# Fitting a nanobody to a Bacillota carrier domain

A phenylalanine stands out on one helix of this target, a carrier domain-containing protein from Bacillota, with nonpolar side chains and glutamates for neighbors. The binder facing it is a 126-residue nanobody. All structures and binding outcomes described here are computed predictions, not measurements.

Target: MTIREAILQKIRGYQFVSAPVTGKSNLYTDLGFDSLSFVGLLFQIEEEYGITFGIMEMELCLQVDNLIAMTERKVREQDGNHD

Starting nanobody: QVQLQESGGGLVMTGGSLRLSCAVSGRTSSLDAVAWFRQAPGKEREFVSGMFWILGTTYSADSVKDRFTISRDKTKNTVYLQMNSLKPEDTAVYYCAAGKLTTIRGFIKPEAYDYWGQGTQVTVSS

The two are predicted to dock like this:
């Protein structure tokens, strides 16, 4: 399963998410996330992939495409591989 | 260059409520987070609830998330912890902490915080 597919599946798994999830979705304004669920999602991704999000990256991760791209980049940097 | 002063602790019966205050003074513009930790005798400090300073995002430990609420009064530079439905296991010294974090994961780790208050005792009797 790709990182993109895995992250979309995690987001869709939240019970309060009823709208379609797209790359352009904002977790707060479009999908009903609150502070608890947003930080919880970030910790879940960090644990699954062994990556670390920086404080400066937090606001960007509210948009689904940015979260996916950030995760993909950090996994590549962790492995030392480029596409 | 940041000072923290906790208040509002005390003795309360099981099921009761308390509101803790943390007055934050000094050079607050560089802070990334303010959080509450607690320490029971013989135990390590544990994360209770915290706030990412700039974004305003909050996060609480699973054991308290349904009972404790963190909030902020920007005009007084004060952070509050509203503690409801208190249990004897909530008995601890509660510390306010502030810091400049590099990672989101550091938010829940006591070693990531630069400034600490003196603590306020909360005792919940059965």
């Amino acid at each position: 399963m790709t990182i993109r597919e895995a992250i979309l599946q995690k987001i869709r798994g939240y019970q309060f998410v009823s709208a379609p999830v797209t790359g352009k979705s904002n977790l707060y304004t479009d999908l009903g996330f609150d502070s608890l669920s947003f930080v919880g999602l970030l910790f879940q991704i960090e644990e699954e992939y062994g990556i670390t999000f920086g404080i400066m990256e937090m606001e960007l991760c509210l948009q689904v495409d940015n979260l996916i791209a950030m995760t993909e980049r950090k996994v590549r940097e962790q492995d030392g591989n480029h596409d | 260059q940041v000072q923290l002063q906790e208040s509002g602790g005390g003795l309360v019966m099981t099921g009761g409520s308390l509101r803790l205050s943390c007055a934050v003074s000094g050079r607050t513009s560089s802070l990334d987070a303010v959080a509450w930790f607690r320490q029971a005798p013989g135990k390590e400090r544990e994360f209770v609830s915290g706030m990412f300073w700039i974004l305003g995002t909050t996060y609480s430990a699973d054991s308290v998330k349904d009972r404790f609420t963190i909030s902020r009064d920007k005009t007084k530079n004060t952070v509050y912890l509203q503690m409801n439905s208190l249990k004897p296991e909530d008995t601890a010294v509660y510390y306010c902490a502030a810091g400049k974090l590099t990672t989101i994961r550091g938010f829940i780790k006591p070693e990531a915080y630069d400034y600490w208050g003196q603590g306020t005792q909360v005792t919940v009797s059965s």

Numbering runs sequentially along each chain, not by an antibody scheme, which makes that phenylalanine Phe43. At the start, binder Tyr59 from the CDR2 loop and Ile104 and Ile108 from CDR3 gather around it. Target Ile55 and Met58 offer more nonpolar surface, and the backbone of target Phe53 and Ile55 hydrogen bonds with that of CDR3. Each mutant is made from, and compared with, the best design so far, called the reference.

1. Tyr59Ser, in CDR2, is predicted to weaken binding. The tyrosine lies across target Leu36, Val39 and Phe43, while the serine cannot be placed with confidence. A side chain so small and polar probably leaves this nonpolar helix face uncovered. The starting design remains the reference.

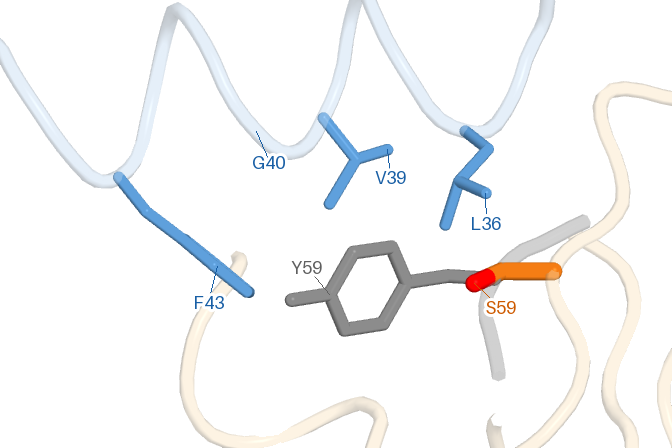
Tyr59Ser, with the old side chain in gray, the new one in orange, and target Leu36, Val39 and Phe43 in blue. Each close-up shows one of several predicted models, with close polar atoms joined by dashes; the text counts only contacts that most of the models share.

2. Thr57Phe, also in CDR2, is computed to be favorable. The threonine hydrogen bonds to target Tyr28 and touches Ser35 and Met58. Phenylalanine gives up the bond but keeps those neighbors and reaches target Phe38 and Leu62. The wider nonpolar coverage may help in this setting, though that does not make a ring essential. This mutant becomes the reference.

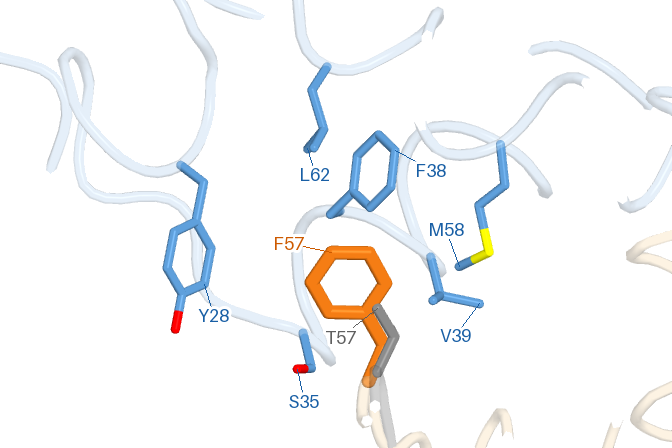
Thr57Phe among target Tyr28, Ser35, Phe38, Met58 and Leu62.

3. Ile104Val, in CDR3, leaves predicted binding about the same. Although a carbon smaller, valine still meets target Phe43, Phe53, Ile55 and Met58 and keeps the backbone hydrogen bond to Phe53. Some contacts shift elsewhere, but the preserved core may explain the tolerance. The reference keeps isoleucine.

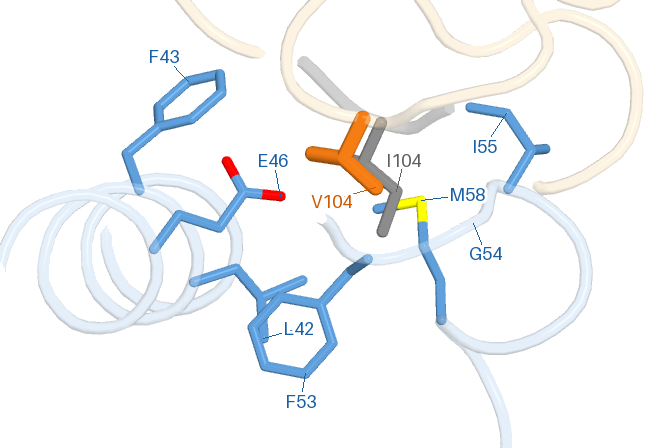
Ile104Val with target Phe43, Phe53, Ile55 and Met58.

4. The Tyr59Arg mutant is expected to be a much weaker binder. Where tyrosine covers target Leu36, Val39 and Phe43, arginine has no reliably modelled position. It has length to spare, but its flexibility and charge probably make it a poor substitute for a flat ring on a nonpolar patch.

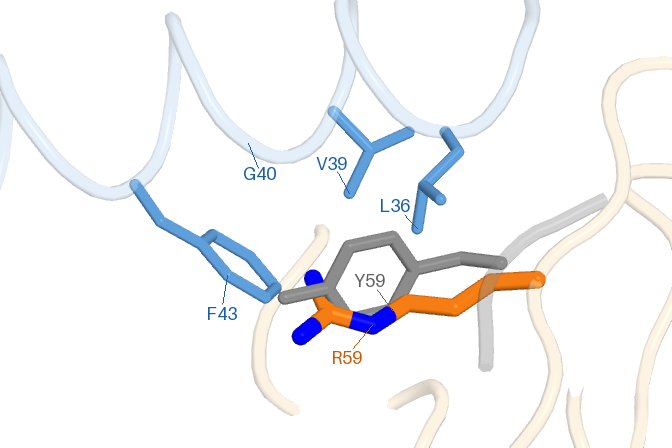
Tyr59Arg beside target Leu36, Val39 and Phe43.

5. Phe57Met and Arg105Ala together are computed to be neutral. Methionine retains only target Phe38 from the ring's contacts. In CDR3, alanine just grazes target Phe43 and Glu46, losing arginine's hydrogen bond to the Phe43 backbone and its salt bridge with Glu46. The contacts do not explain why these losses cost so little. Neither change is kept.

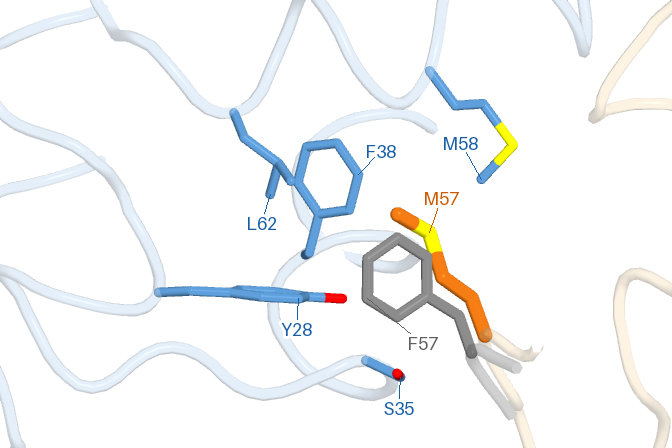
Phe57Met with target Tyr28, Phe38, Met58 and Leu62.

6. Leu101Trp, in CDR3, is predicted to weaken binding sharply. Leucine only brushes target Ile55, and tryptophan finds no lasting partner on the target. Elsewhere, binder Phe57 loses target Leu62, and binder Arg105 loses its hydrogen bond to the target backbone. The bulky ring may unsettle the loops while offering nothing in return, and leucine stays.

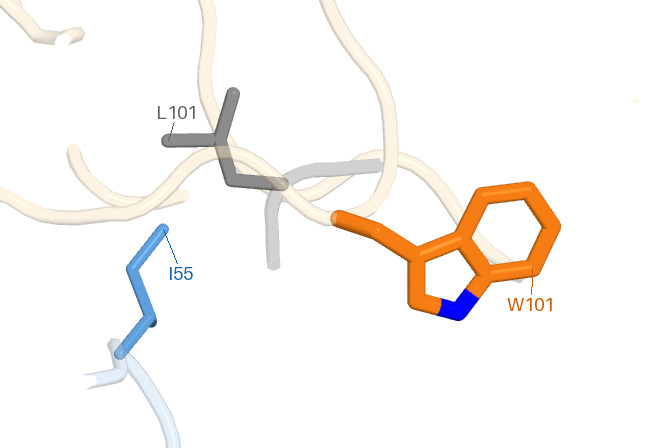
Leu101Trp near target Ile55.

7. Thr102Gly, the next position along CDR3, is predicted to strengthen binding. Both residues make the same backbone hydrogen bond with target Ile55. Binder Arg105 meanwhile leaves target Phe43 and Glu46 for Thr52, so the contacts offer no clear reason for the gain. Removing threonine's branch next to the backbone may let the loop settle more easily. Gly102 joins the reference.

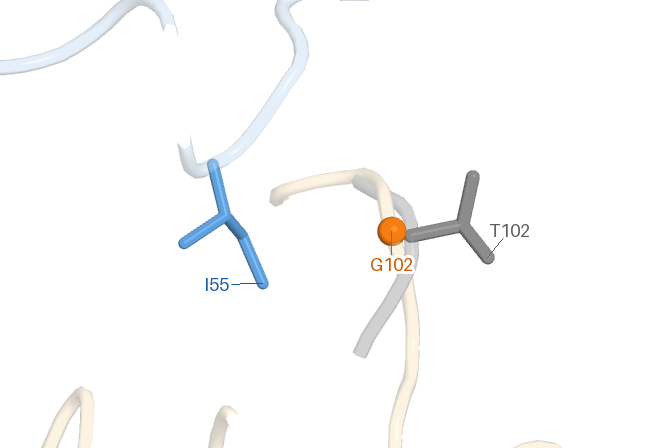
Thr102Gly alongside target Ile55.

8. Ile104Val and Phe107Leu, both in CDR3, are together computed to be highly favorable. Valine gives up target Glu46 and Ile55 but holds Leu42, Phe43, Phe53 and Met58, along with the backbone bond. Binder Arg105 returns to target Phe43 and Glu46. Neither residue at binder position 107 touches the target consistently, so any effect there is probably indirect. Valine alone is neutral in mutant 3, but that design lacks Gly102, so the credit cannot be divided. Both changes are carried forward.

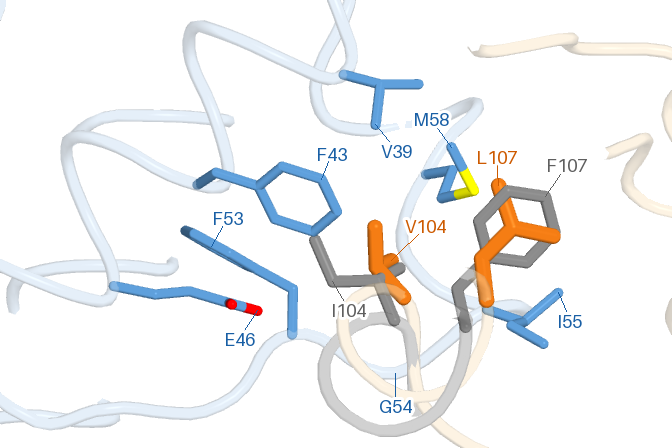
Ile104Val and Phe107Leu with target Phe43, Glu46, Phe53, Ile55 and Met58.

9. Phe57Ser makes little difference to predicted binding. The ring rests against target Tyr28, Phe38, Met58 and Leu62, whereas serine only skims Tyr28, Ser35 and Met58. After mutant 2 this is surprising, and the contacts do not account for it. Perhaps the altered CDR3 leaves less riding on this position. Phe57 stays.

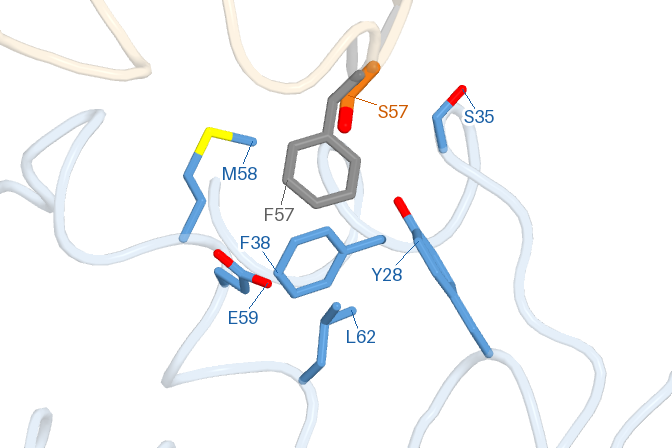
Phe57Ser among target Tyr28, Ser35, Phe38, Met58 and Leu62.

10. Gly102Asn is computed to be neutral. The backbone hydrogen bond with target Ile55 persists, and the new side chain adds no contact. Glycine is evidently not required, and what it shares with asparagine, the absence of threonine's branch beside the backbone, may be what counts. The reference is unchanged.

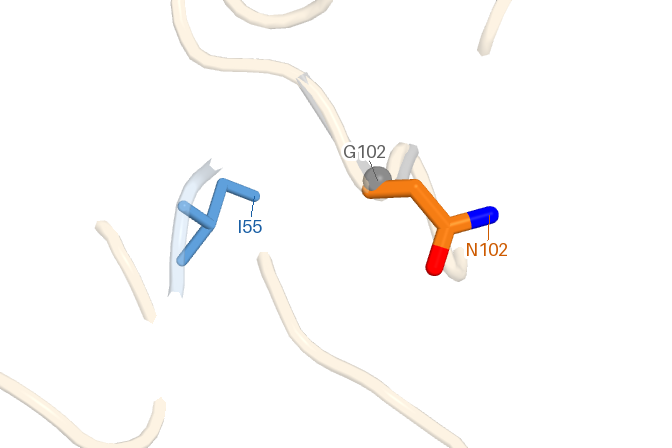
Gly102Asn alongside target Ile55.

11. Asp32Asn in CDR1, combined with Tyr59Glu, is expected to give a far weaker binder. Asparagine draws back from target Ile55, while glutamate touches target Val39 and Phe43 but misses Leu36. A negative charge on that nonpolar patch is a plausible cause, given the earlier replacements of Tyr59, but either change could contribute. Both are dropped.

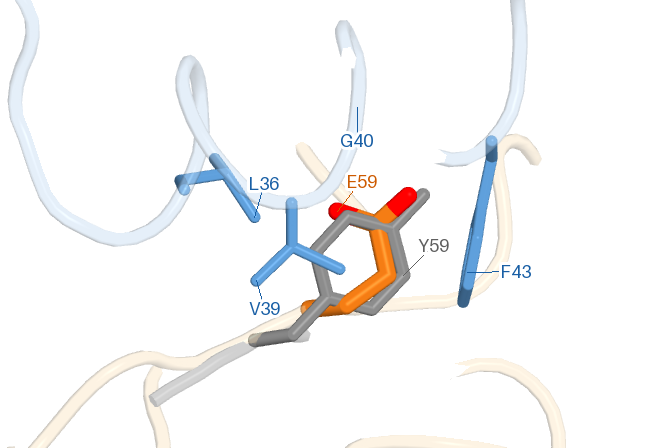
Tyr59Glu beside target Leu36, Val39 and Phe43.

12. Arg105Trp is computed to be unfavorable. In the current reference, arginine forms salt bridges with target Glu46 and Glu47 and hydrogen bonds to the Phe43 backbone. Tryptophan leans on Phe43 and Glu46 without those polar links. Since alanine is tolerated in mutant 5, the trouble may be a bulky ring beside acidic residues more than the lost charge. Arginine is retained.

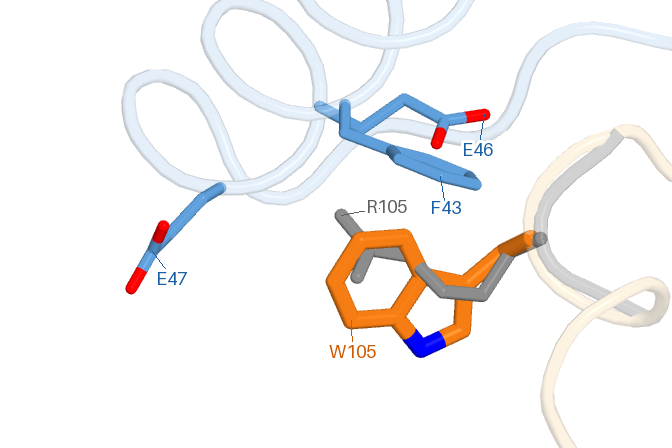
Arg105Trp with target Phe43, Glu46 and Glu47.

13. Tyr59Met is predicted to weaken binding greatly. Methionine reaches target Val39 and Phe43 but lets go of Leu36. Being nonpolar is apparently not enough here, and the broad, rigid tyrosine may be needed to span successive turns of the helix. Tyr59 remains.

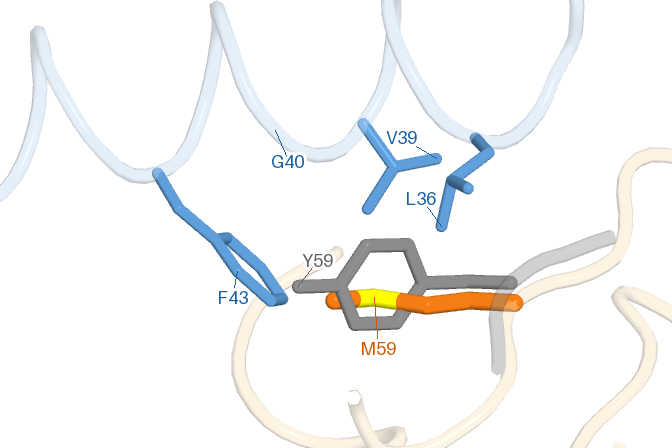
Tyr59Met beside target Leu36, Val39 and Phe43.

14. The Leu55Met mutant, changed in CDR2, is expected to bind about as well as the reference. Leucine lightly touches target Ile55, Met58 and Glu59, and methionine settles against target Met56 instead. This looks like an even trade at the rim of the interface, and it is not adopted.

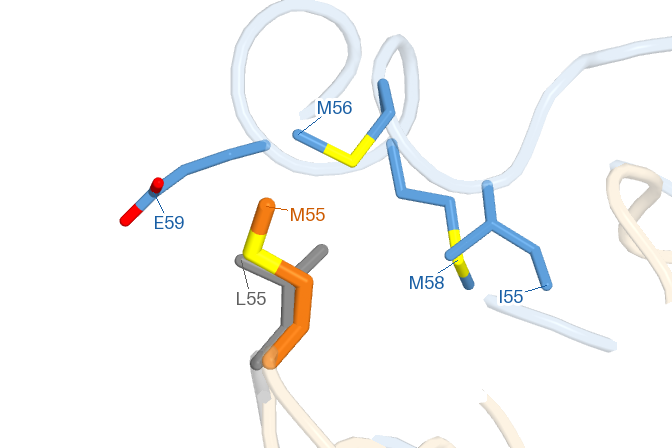
Leu55Met near target Ile55, Met56, Met58 and Glu59.

15. Phe52Asp, in CDR2, is computed to be strongly unfavorable. Phenylalanine covers target Ile55 and Met58, while aspartate reaches only Ile55. Shedding water from a carboxylate to press it against nonpolar surface is costly, which probably adds to the loss of the ring. The reference keeps Phe52.

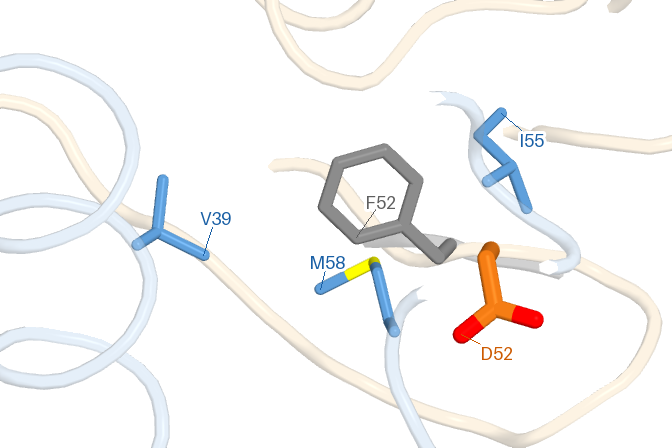
Phe52Asp with target Val39, Ile55 and Met58.

16. Ile108Trp, in CDR3, is predicted to weaken binding by a wide margin. Either residue contacts target Phe43, but with tryptophan present, binder Tyr59 loses Phe43, binder Val104 loses target Leu42, and binder Phe57 loses target Leu62. The larger ring seems to crowd its neighbors out of place, and isoleucine stays.

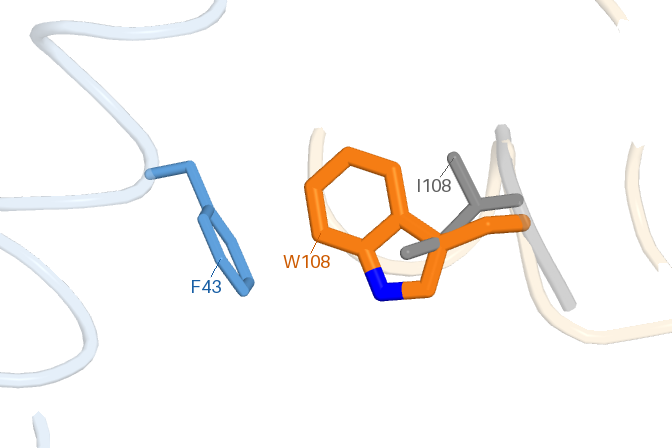
Ile108Trp next to target Phe43.

17. The Asp32Ile mutant is expected to be a much weaker binder. Both side chains touch target Ile55. Binder Val104 gains that same residue, while binder Phe57 loses target Leu62, shifts too modest to explain the result. Aspartate may support the shape of CDR1 or suit a partly exposed spot. It is kept.

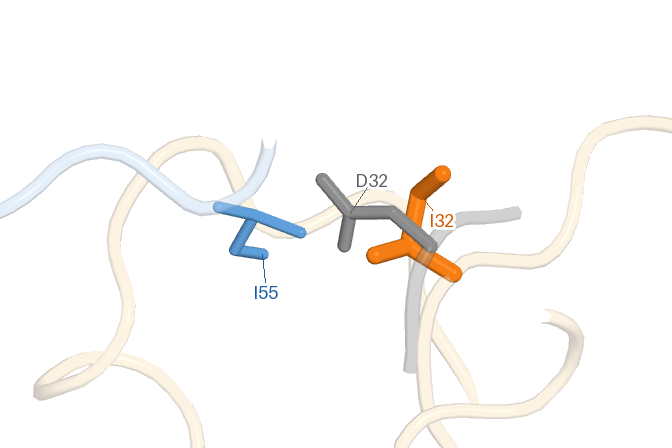
Asp32Ile next to target Ile55.

18. Leu55Tyr leaves predicted binding essentially unchanged. Tyrosine replaces leucine's glancing contacts with closer ones to target Ile55 and Met56. As with methionine, the rim appears to have room for a different side chain without rewarding it. The reference stands.

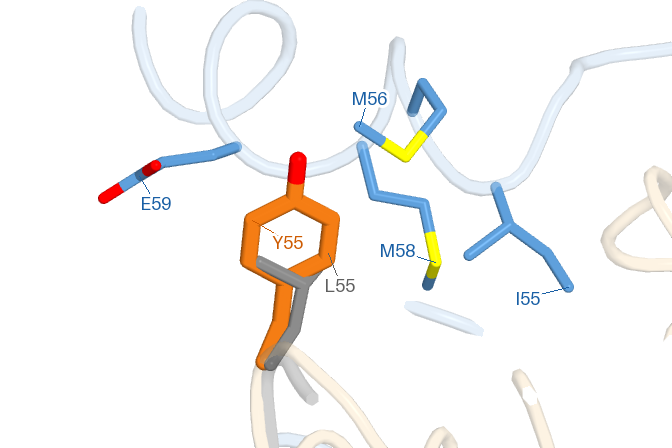
Leu55Tyr near target Ile55, Met56, Met58 and Glu59.

The best design overall is mutant 8, which carries Thr57Phe, Thr102Gly, Ile104Val and Phe107Leu. It is expected to be a far stronger binder than the starting nanobody, and its interface is modelled with confidence.

Final nanobody: QVQLQESGGGLVMTGGSLRLSCAVSGRTSSLDAVAWFRQAPGKEREFVSGMFWILGFTYSADSVKDRFTISRDKTKNTVYLQMNSLKPEDTAVYYCAAGKLGTVRGLIKPEAYDYWGQGTQVTVSS

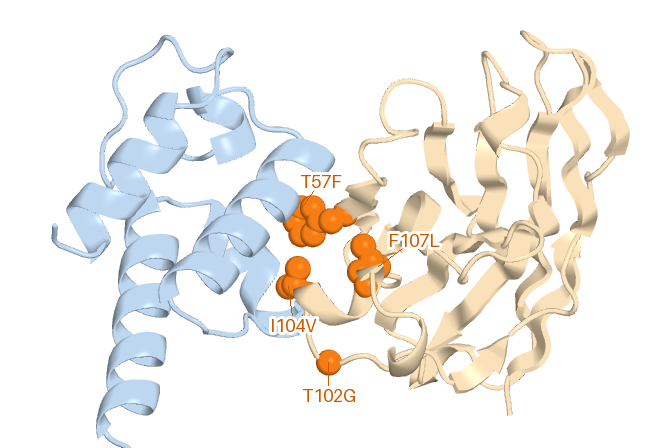
The final complex, with the target in pale blue, the binder in pale orange and the side chains that differ from the start as orange spheres.

For this target, the predictions favor closely fitted cover of the nonpolar surface. Binder Tyr59 spans target Leu36, Val39 and Phe43, and binder Phe52 covers target Ile55 and Met58. Compact aliphatic residues at binder positions 104 and 108 flank target Phe43, with Val104 doing best alongside Leu107. The backbone at binder positions 102 and 104 pairs with target Ile55 and Phe53, and glycine or asparagine suits position 102.

Among the binder's polar residues, the predictions favor keeping Asp32, and Arg105 complements target Glu46 and Glu47, although its salt bridges may be dispensable. Phenylalanine improves on threonine at binder position 57, yet serine later does about as well, and binder position 55 is also permissive. The changes they argue against are replacing Tyr59, putting aspartate at 52 or isoleucine at 32, and introducing tryptophan at CDR3 positions 101, 105 or 108.